Our target is a chalcone isomerase domain-containing protein from Aquabacterium, and the sequence here may be only one domain of it.

Target sequence: MNRSRLATAALVACLTFTANSALAVREVGAARFEDTHAVAGQNLVLNGAGMRVKMIIKVYAVALYLPRKEATTAGVLAQGGPKRIQIVMLRDVPADKLGESLVDGIKANTTESERGALQARIDELEKAMIALGEARKGAMIQLDYLPGTGTRITLSGRPVMRDVPGEDFYRALLKIWLGDKPADGDLRARMLGAD

The binder is a nanobody, a single antibody domain that reaches its target mostly through three loops, CDR1, CDR2 and CDR3.

Starting design: QVQLQESGGGLVQAGGSLRLSCAASEHISNPEVAGWFRQAPGKEREFVAAIELSGGSTYYADSVKGRFTISRDNAKRTQYLQMSSLKPEDTAVYYCAALVKERRGTAYRDKFYWGQGTQVTVSS

The predicted pose of the binder on its target:
């Protein structure tokens, strides 16, 4: 009797038994963020998550997903590969106001030269957001960087606009939260991994 | 320069009512959120009430819900806190606050403004 056949059968059973189906979830207010997401065929890890708060009003929760964790803005901006910013609305917001906030964040965190290169794409983003109407409580907005394609933006699974070419545009989106002039410094720290 | 100015504080007996006002005396653009906070001696400043200018949604700390009402007259750039059924534990300095989008170069950024505070004392 060969012990290798018994060991093979036990190994197969152990592999099927050890399949991990448990998902860890980071809770931010009422929003739940999984520890990983597949984007462009690559598993991304949750880098950090926090809440956009205006005075005491909880507007949205947001999480940053990266190929590997980074604790600094420079590290995030330098990291290649796919990326996800995942927003979960904690209240109803007119989509044009949300778009206005995105554009304001880009302008606050980019140089005049960078904005010159980005302006047509910023204008397209603003027009697309105006056309959407409202981002309802519980709606999910995903800002994905897809290497070779560019930036893809969806609202609750529906495309907001055509894909936007250029990694420079996605770096500008990242700076909305991670730049030197964030609207919410605590949120910046949490997206970079602070607890 | 003073940008938010509270008025209407004072001494009131328990069970009584008081209305606080806060006028924007500087060129503050319409705030996104107007609010009231308070600080009792030896305690941290705590949230009391807020109102969003767009849509008029209101928010209250649990300790004041049902007794206090926030409102705003946008034409006068004045926010109000109507306080009723006052309790000795409501004794504090009350601060008005405003969250304003301000122009910084080519973009708008959030900025918080605070008033100087007005004393409310509730005697039993």
């Amino acid at each position: 009797m060969n012990r290798s056949r018994l060991a093979t059968a036990a190994l197969v059973a152990c592999l099927t038994f050890t399949a991990n189906s448990a998902l860890a979830v980071r809770e931010v207010g009422a929003a739940r963020f999984e520890d990983t997401h597949a984007v462009a065929g690559q598993n991304l890890v949750l880098n950090g998550a926090g809440m956009r708060v205006k005075m005491i009003i909880k507007v949205y929760a947001v999480a940053l997903y990266l190929p590997r964790k980074e604790a600094t803005t420079a590290g995030v901006l330098a990291q290649g590969g796919p990326k996800r910013i995942q927003i979960v609305m904690l209240r109803d917001v007119p989509a044009d106001k949300l778009g206005e906030s995105l554009v304001d964040g880009i302008k606050a965190n980019t140089t005049e030269s960078e904005r010159g290169a980005l302006q047509a794409r910023i204008d397209e983003l603003e027009k697309a957001m105006i056309a959407l109407g409202e981002a309802r409580k519980g709606a999910m907005i995903q800002l994905d960087y897809l290497p070779g394609t560019g930036t893809r933006i969806t609202l609750s699974g529906r495309p907001v606009m055509r894909d936007v070419p250029g990694e420079d545009f996605y770096r500008a989106l990242l700076k909305i939260w991670l730049g030197d002039k964030p609207a919410d410094g605590d949120l910046r720290a949490r997206m970079l991994g602070a607890d | 320069q003073v940008q938010l100015q509270e008025s209407g504080g004072g001494l009131v007996q328990a069970g009584g009512s008081l209305r606080l006002s806060c006028a924007a005396s500087e060129h503050i653009s319409n705030p996104e959120v107007a609010g009231w906070f308070r600080q009792a001696p030896g305690k941290e400043r705590e949230f009391v009430a807020a109102i969003e200018l767009s849509g008029g949604s209101t928010y209250y700390a649990d300790s004041v819900k049902g007794r206090f009402t926030i409102s705003r007259d946008n034409a006068k750039r004045t926010q109000y806190l109507q306080m009723s059924s006052l309790k000795p534990e409501d004794t504090a300095v009350y601060y008005c606050a405003a969250l304003v989008k301000e122009r910084r170069g080519t973009a708008y950024r959030d900025k918080f403004y605070w008033g100087q505070g007005t004393q409310v004392t509730v005697s039993s």

Residues are numbered straight along each chain, not by an antibody scheme. These effects are all computed: the structures come from a prediction model, and its interface score, not an assay, decides whether a substitution helps or hurts.

Here is how the starting design sits. The middle of the site is greasy, formed by target residues M55, I56 and I57. Binder V33 in CDR1, Y59 in CDR2, F112 in CDR3 and the framework residues F37 and F47 all lean on it. Around that lies charge. Binder E32 forms a salt bridge with target K54, E52 with R91, and D110 with R52. Further along, K101 in CDR3 pairs with D104 on a target helix, where A107 rests against A108. L99 lies along K54. At each step, we change the best design so far and compare the result with it.

## Step 1: A50L + S57Y

The verdict on A50L + S57Y is much reduced binding, as predicted. Both positions are in CDR2. In the starting design, A50 only grazes target M55 and S57 only grazes R91, so both substitutions put large side chains where small ones had light contact. The model finds no placement it trusts for the variant, so there are no new contacts to read. Crowding is a plausible reason, but unproven. We keep the starting design.

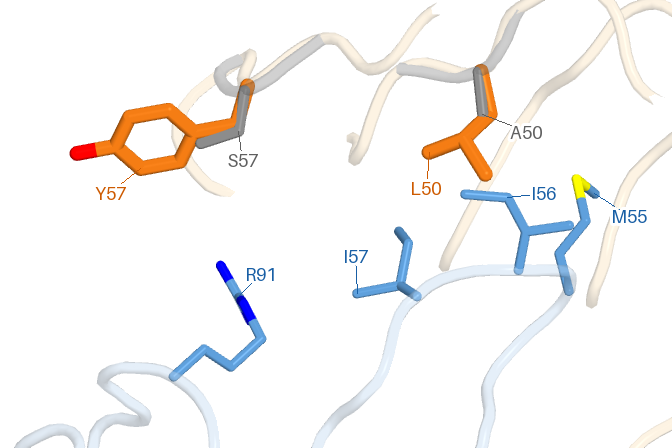
A50L and S57Y, new side chains in orange over the old in gray, with target residues M55, I56, I57 and R91 in blue. Only one of the repeated predictions is pictured each time, with dashes for its possible hydrogen bonds; the text counts only contacts that most of the models share.

## Step 2: Y59L + D110R

By the model's reckoning, the Y59L + D110R variant is about as good a binder as the starting design. Y59, in CDR2, covers target I56 and I57; L59 touches M55 instead. In CDR3, D110 pairs with target R52, while R110 finds acidic partners, D184 and D186, and also rests on V53. The whole pose has shifted, so this is a different way of sitting on the target, not a simple swap at two positions. Opposite charges meet in both poses, which may be why the prediction holds level. The starting design still carries forward.

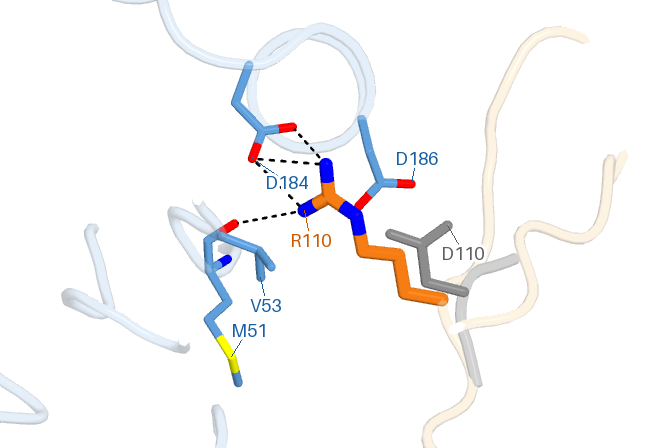
D110R, with target residues M51, V53, D184 and D186.

## Step 3: A107S + D110A

It seems that A107S + D110A, when placed in the starting design, is strongly unfavorable to predicted binding. Both residues are in CDR3. A107 sits against target A108, and D110 holds the salt bridge to R52. Alanine has no charge to offer R52, so losing that pair is a likely contributor. The variant has no reliable pose, though, and the two substitutions can't be separated. The starting design stays.

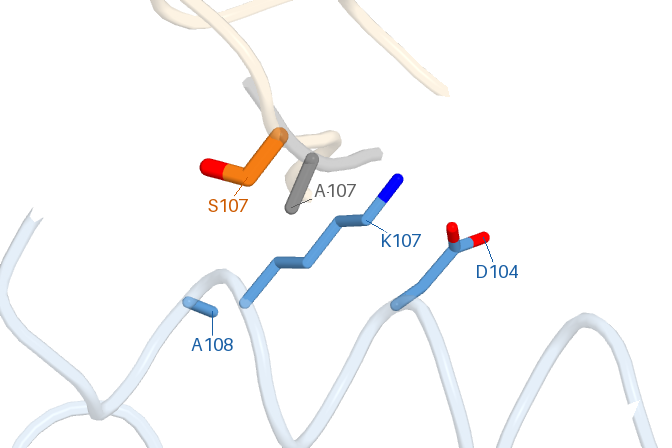
A107S, with target residues D104, K107 and A108.

## Step 4: V33I + Y108R

For the V33I + Y108R variant, binding to the target probably improves. In CDR1, V33 touches target M55 and I57; the slightly larger I33 keeps both and adds K54. In CDR3, Y108 has only a loose brush with D104, whereas R108 forms salt bridges with both E100 and D104. A positive side chain facing two acids is the plainest explanation, though the isoleucine may share the credit. Nearby, R109 now rests on K181, while K101 comes uncomfortably close to K54, which has the same charge. This variant becomes the best design so far.

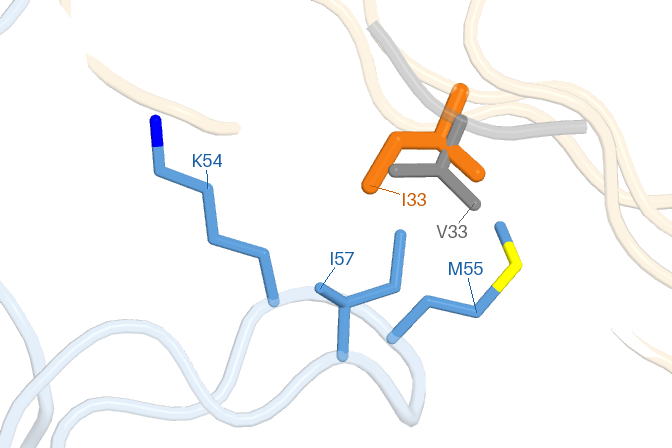
V33I, with target residues K54, M55 and I57.

## Step 5: I33L + F112E

The binding outcome for I33L + F112E, with the best design so far as the point of comparison, is a large predicted loss. L33 keeps M55 and I57 but gives up K54. At position 112 in CDR3, phenylalanine lies on target M55, and E112 still touches it. Contact alone, then, is not enough: a charged side chain against greasy methionine is probably a poor match. E52 also loses its hold on I57, and R108 its packing against D104. The step 4 design remains in place.

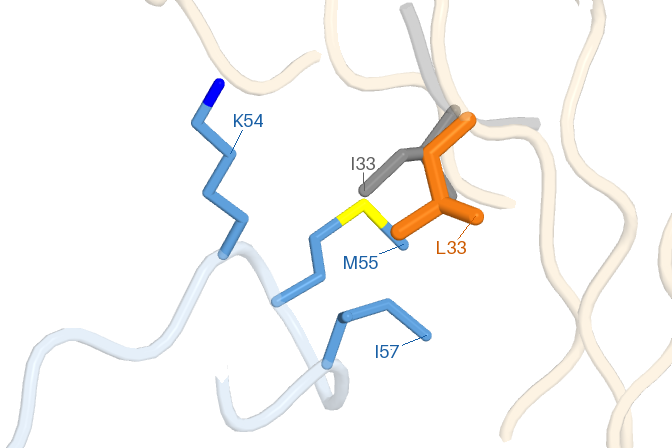
I33L, with target residues K54, M55 and I57.

## Step 6: E32G + L99I

The verdict on E32G + L99I is severely reduced binding, by prediction. E32, in CDR1, makes the salt bridge to target K54, and glycine has no side chain to replace it. L99, in CDR3, lies against the same lysine; isoleucine is just as greasy but differently shaped. The missing charge is the easier loss to explain, but with no dependable pose we can't apportion blame. The best design so far is unchanged.

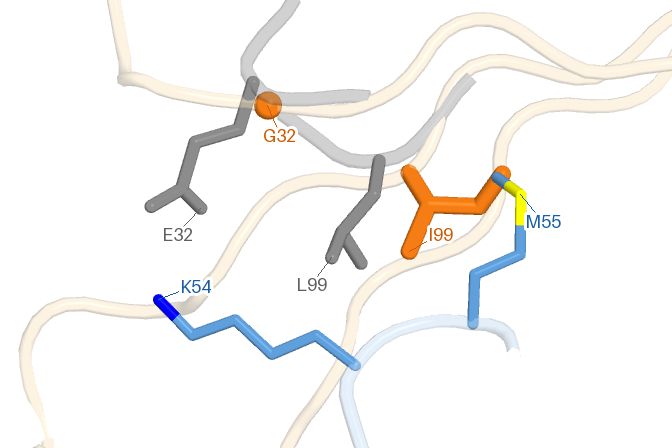
E32G and L99I, with target residues K54 and M55.

## Step 7: I33L + G35E

By the model's reckoning, the I33L + G35E variant is a far weaker binder than the best design so far. G35 is in CDR1, just grazing target M55. Glutamate there brings both bulk and charge to a tight, greasy spot, which plausibly hurts. I33L comes along again, so its own effect stays hidden, and once more the model settles on no clear pose. We carry on from the step 4 design.

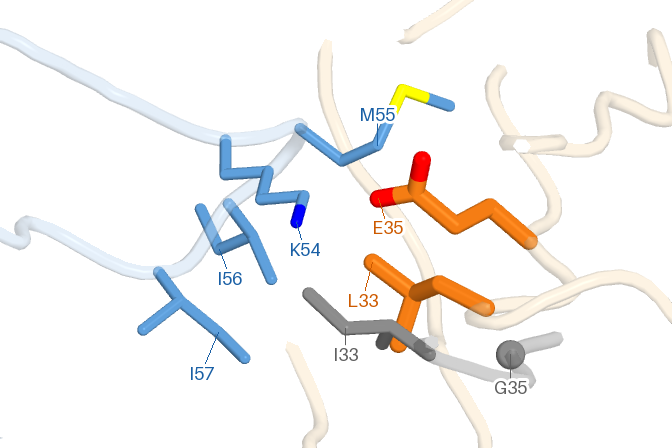
I33L and G35E, with target residues K54, M55, I56 and I57.

## Step 8: A107G + R108Y

It seems that A107G + R108Y, when placed in the best design so far, is unfavorable to predicted binding, though less drastically than the last few. A107 rests on target K107 and A108; G107 has only passing contact with D104 and K107. R108 gives up its salt bridges to E100 and D104, and Y108 merely lies against D104. K101 picks up a salt bridge with E100 and moves clear of K54, but that doesn't make up the difference. Tyrosine carries no charge to answer the two acids, a likely part of the cost. The variant is set aside.

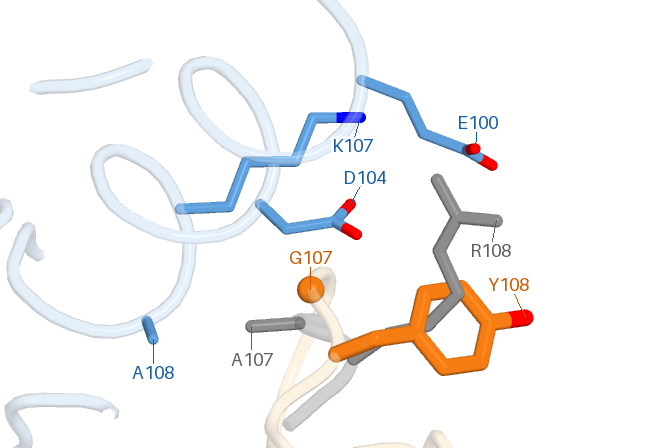
A107G and R108Y, with target residues E100, D104, K107 and A108.

## Step 9: E52Q + R109N

For the E52Q + R109N variant, binding to the target probably deteriorates, and by a wide margin. In CDR2, E52 touches target I57 and forms a salt bridge with R91. Q52 keeps the first contact but has only a hydrogen bond for the second. In CDR3, R109 rests on K181 and its side chain hydrogen-bonds to the backbone of P182; the shorter N109 loses both and just skims A108. Swapping a full charge for a neutral group probably weakens the hold on R91, but R109N may matter as much. The best design so far holds its place.

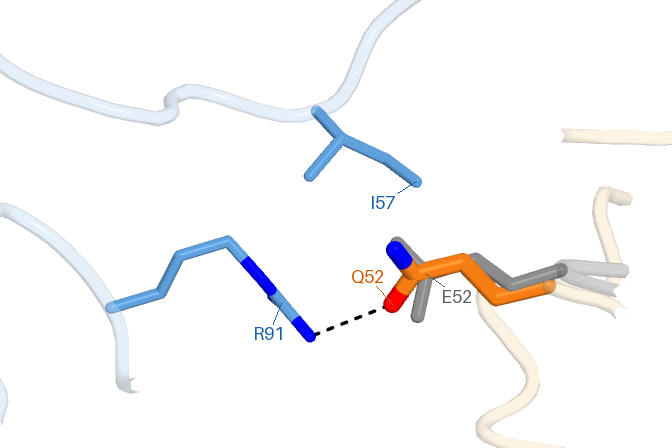
E52Q, with target residues I57 and R91.

## Step 10: A97L + L99I

The binding outcome for A97L + L99I, with the best design so far as the point of comparison, is a heavy predicted loss. A97, at the base of CDR3, has slight contact with target M55, and L99 lies on K54. Leucine at 97 adds bulk where there may be little room. The model has no firm pose to offer, so that remains a guess. L99I has now failed in two different pairings, which is suggestive but not proof against it. Nothing carries forward.

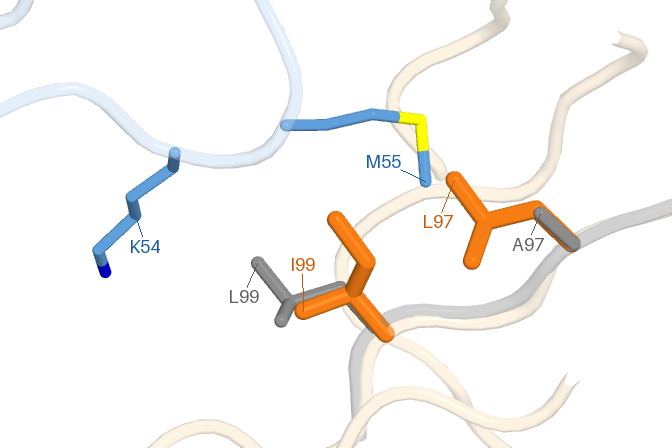
A97L and L99I, with target residues K54 and M55.

## Step 11: E52W + R109D

The verdict on E52W + R109D is greatly reduced binding, again as a prediction. W52 touches more of the target than E52 does, reaching I57, V59 and R91, but the salt bridge to R91 is gone. D109 finds no lasting partner, and R104 drifts close to K181, like charge near like. K101 gains a hydrogen bond to S101. A larger surface seems not to repay the lost charge pairing, though the two substitutions remain tangled. The step 4 design continues.

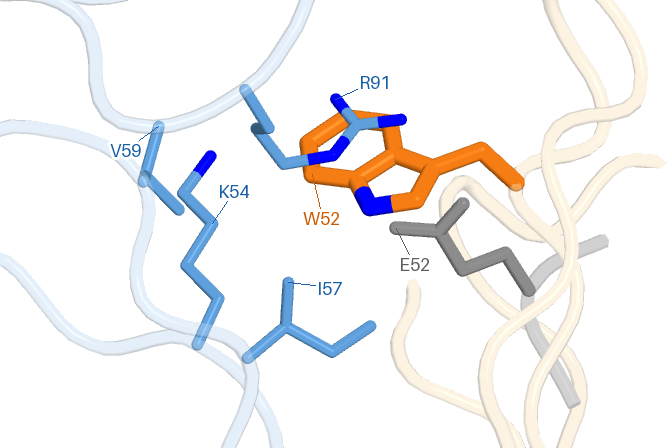
E52W, with target residues K54, I57, V59 and R91.

## Step 12: E32D + D110N

By the model's reckoning, the E32D + D110N variant is a much weaker binder than the best design so far. D32 keeps the negative charge that faces target K54 but on a shorter side chain. N110 is about the size of D110 but neutral, so it can't form a salt bridge with R52. Either change could hurt, and the lack of a trustworthy pose leaves the question open. We move on without them.

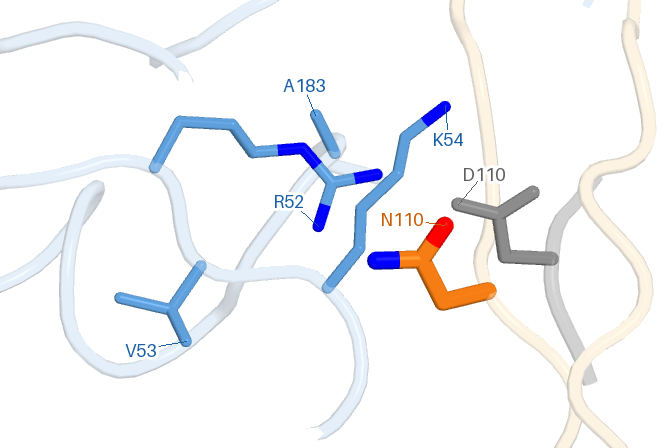
D110N, with target residues R52, V53, K54 and A183.

## Step 13: R108N + R109F

It seems that R108N + R109F, when placed in the best design so far, is roughly inconsequential for predicted binding. N108 swaps the salt bridges to target E100 and D104 for a hydrogen bond to D104, while still resting on it. F109 gives up the hydrogen bond to P182 but keeps K181 and adds A108. K101 also turns to E100, away from K54. Losses and gains may roughly cancel. R108 is therefore useful but not indispensable in every context. The best design so far stays.

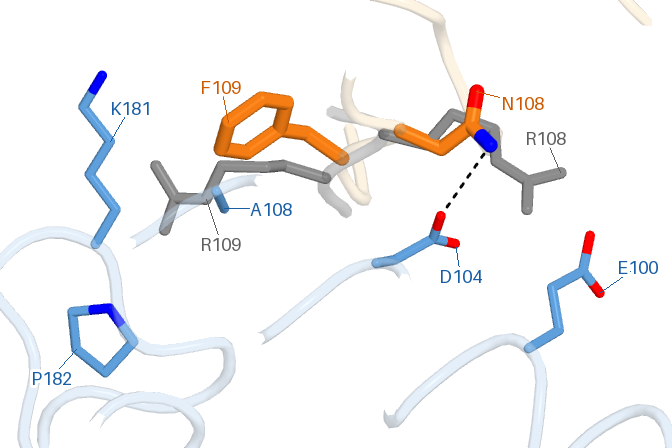
R108N and R109F, with target residues E100, D104, A108, K181 and P182.

## Step 14: S54D + D110E

For the S54D + D110E variant, binding to the target probably improves. S54, in CDR2, has no steady contact, and D54 only skims target K97. At 110, aspartate pairs with R52 alone, while the longer glutamate keeps R52 and adds a salt bridge to K54. One acid answering two basic residues is the likeliest source of the gain, though S54D was not tested alone. K101 now pairs with E100 as well and sits clear of K54. This becomes the best design so far.

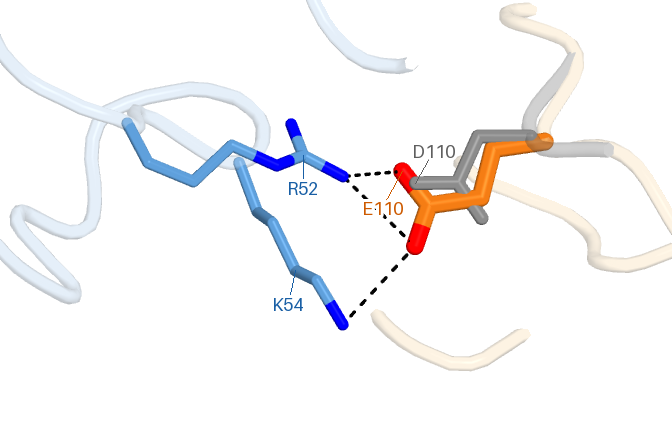
D110E, with target residues R52 and K54.

## Step 15: T106V + F112I

The binding outcome for T106V + F112I, with the best design so far as the point of comparison, is a predicted gain. Both are in CDR3. T106 hydrogen-bonds to target R115; V106 trades that for packing against K107. I112 keeps the contact with M55 that F112 had, and L99 now reaches M55 too. A slimmer greasy side chain at 112 may leave L99 room, but the contacts can't divide the credit. The variant is carried forward.

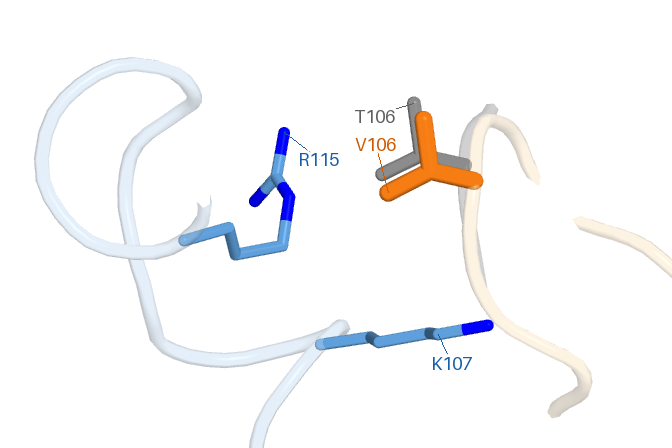
T106V, with target residues K107 and R115.

## Step 16: G35W + R109W

The verdict on G35W + R109W is drastically reduced predicted binding. W35 gains plenty, resting on target K54 and M55 and hydrogen-bonding to the backbone of M55. W109 keeps K181 and adds A108. But E32 loses its salt bridge to K54, I33 loses M55, and E52 loses I57. A bulky ring in place of glycine probably pushes its neighbors out of position. The step 15 design stands.

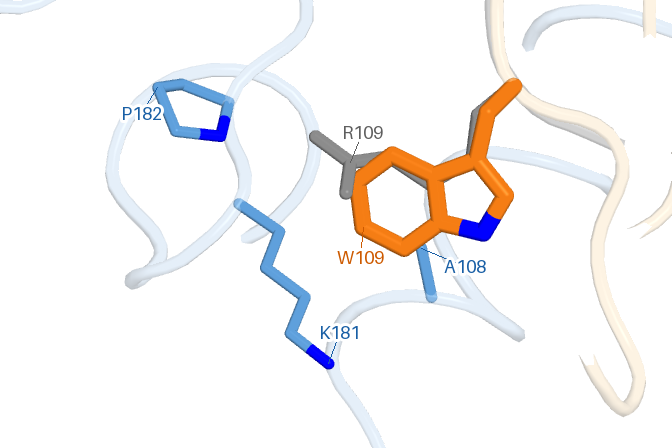
R109W, with target residues A108, K181 and P182.

## Step 17: A50Y + L99D

By the model's reckoning, the A50Y + L99D variant is a far weaker binder than the best design so far. A50 now rests on target I56, and Y50 adds I57, but Y59 loses both of those residues. L99 lies on K54 and M55; D99 hardly meets either. An acid is a poor partner for M55, and its charge evidently doesn't secure K54. R108 also loses its salt bridge with D104. The variant is dropped.

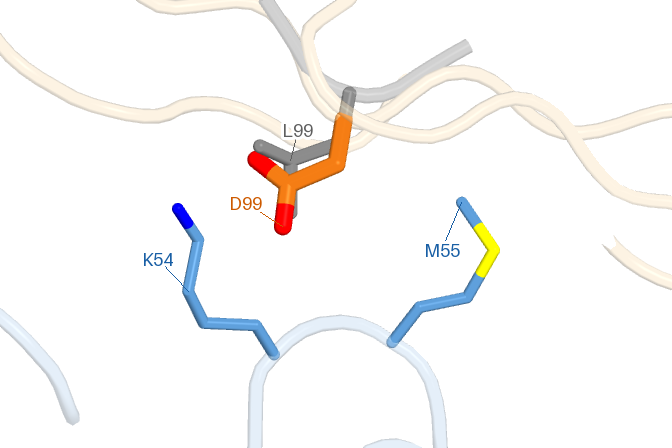
L99D, with target residues K54 and M55.

## The final design

The design from step 15 is the overall best, predicted to be far stronger than the start. It carries V33I, S54D, T106V, Y108R, D110E and F112I.

Final design: QVQLQESGGGLVQAGGSLRLSCAASEHISNPEIAGWFRQAPGKEREFVAAIELDGGSTYYADSVKGRFTISRDNAKRTQYLQMSSLKPEDTAVYYCAALVKERRGVARREKIYWGQGTQVTVSS

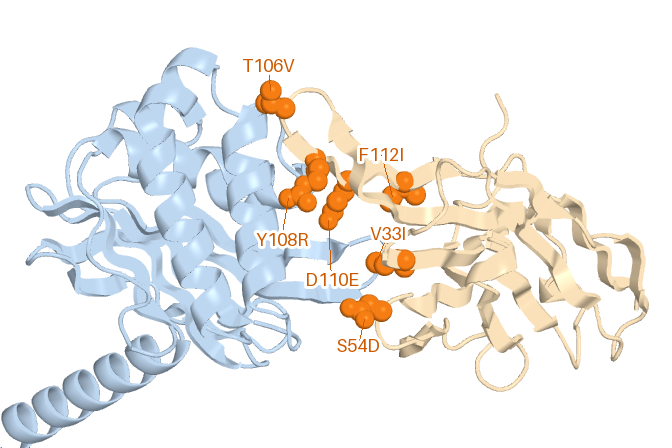
The whole final complex, target pale blue and binder pale orange, with the side chains that differ from the start as orange spheres.

## What this target wants from a binder

The predictions favor a greasy center ringed by matched charges. Against target M55, I56 and I57, they favor isoleucine at 33, leucine at 99, isoleucine at 112 and the original tyrosine at 59, with small residues kept at 35 and 50. Every larger side chain tried at those last two spots came with a large loss, though always with a partner substitution.

Around the center, the target's basic residues call for acids: E32 for K54, E52 for R91, and E110 for R52 and K54 together. Neutral replacements at these positions all sat in losing pairs. The one arginine tried at 110 held level only by adopting another pose. On the helix, the acids E100 and D104 suit K101, which was never varied, and R108, though asparagine at 108 broke even alongside R109F. A107 fits snugly beside K107 and A108, and V106 rests on K107. At 109, arginine looks like a sound choice beside K181, with phenylalanine a possible alternative.

What to avoid, on these predictions, is charge pressed against M55, bulk in tight spots, and new contacts bought by giving up a salt bridge. Most substitutions came in pairs, so these are leanings to test one at a time.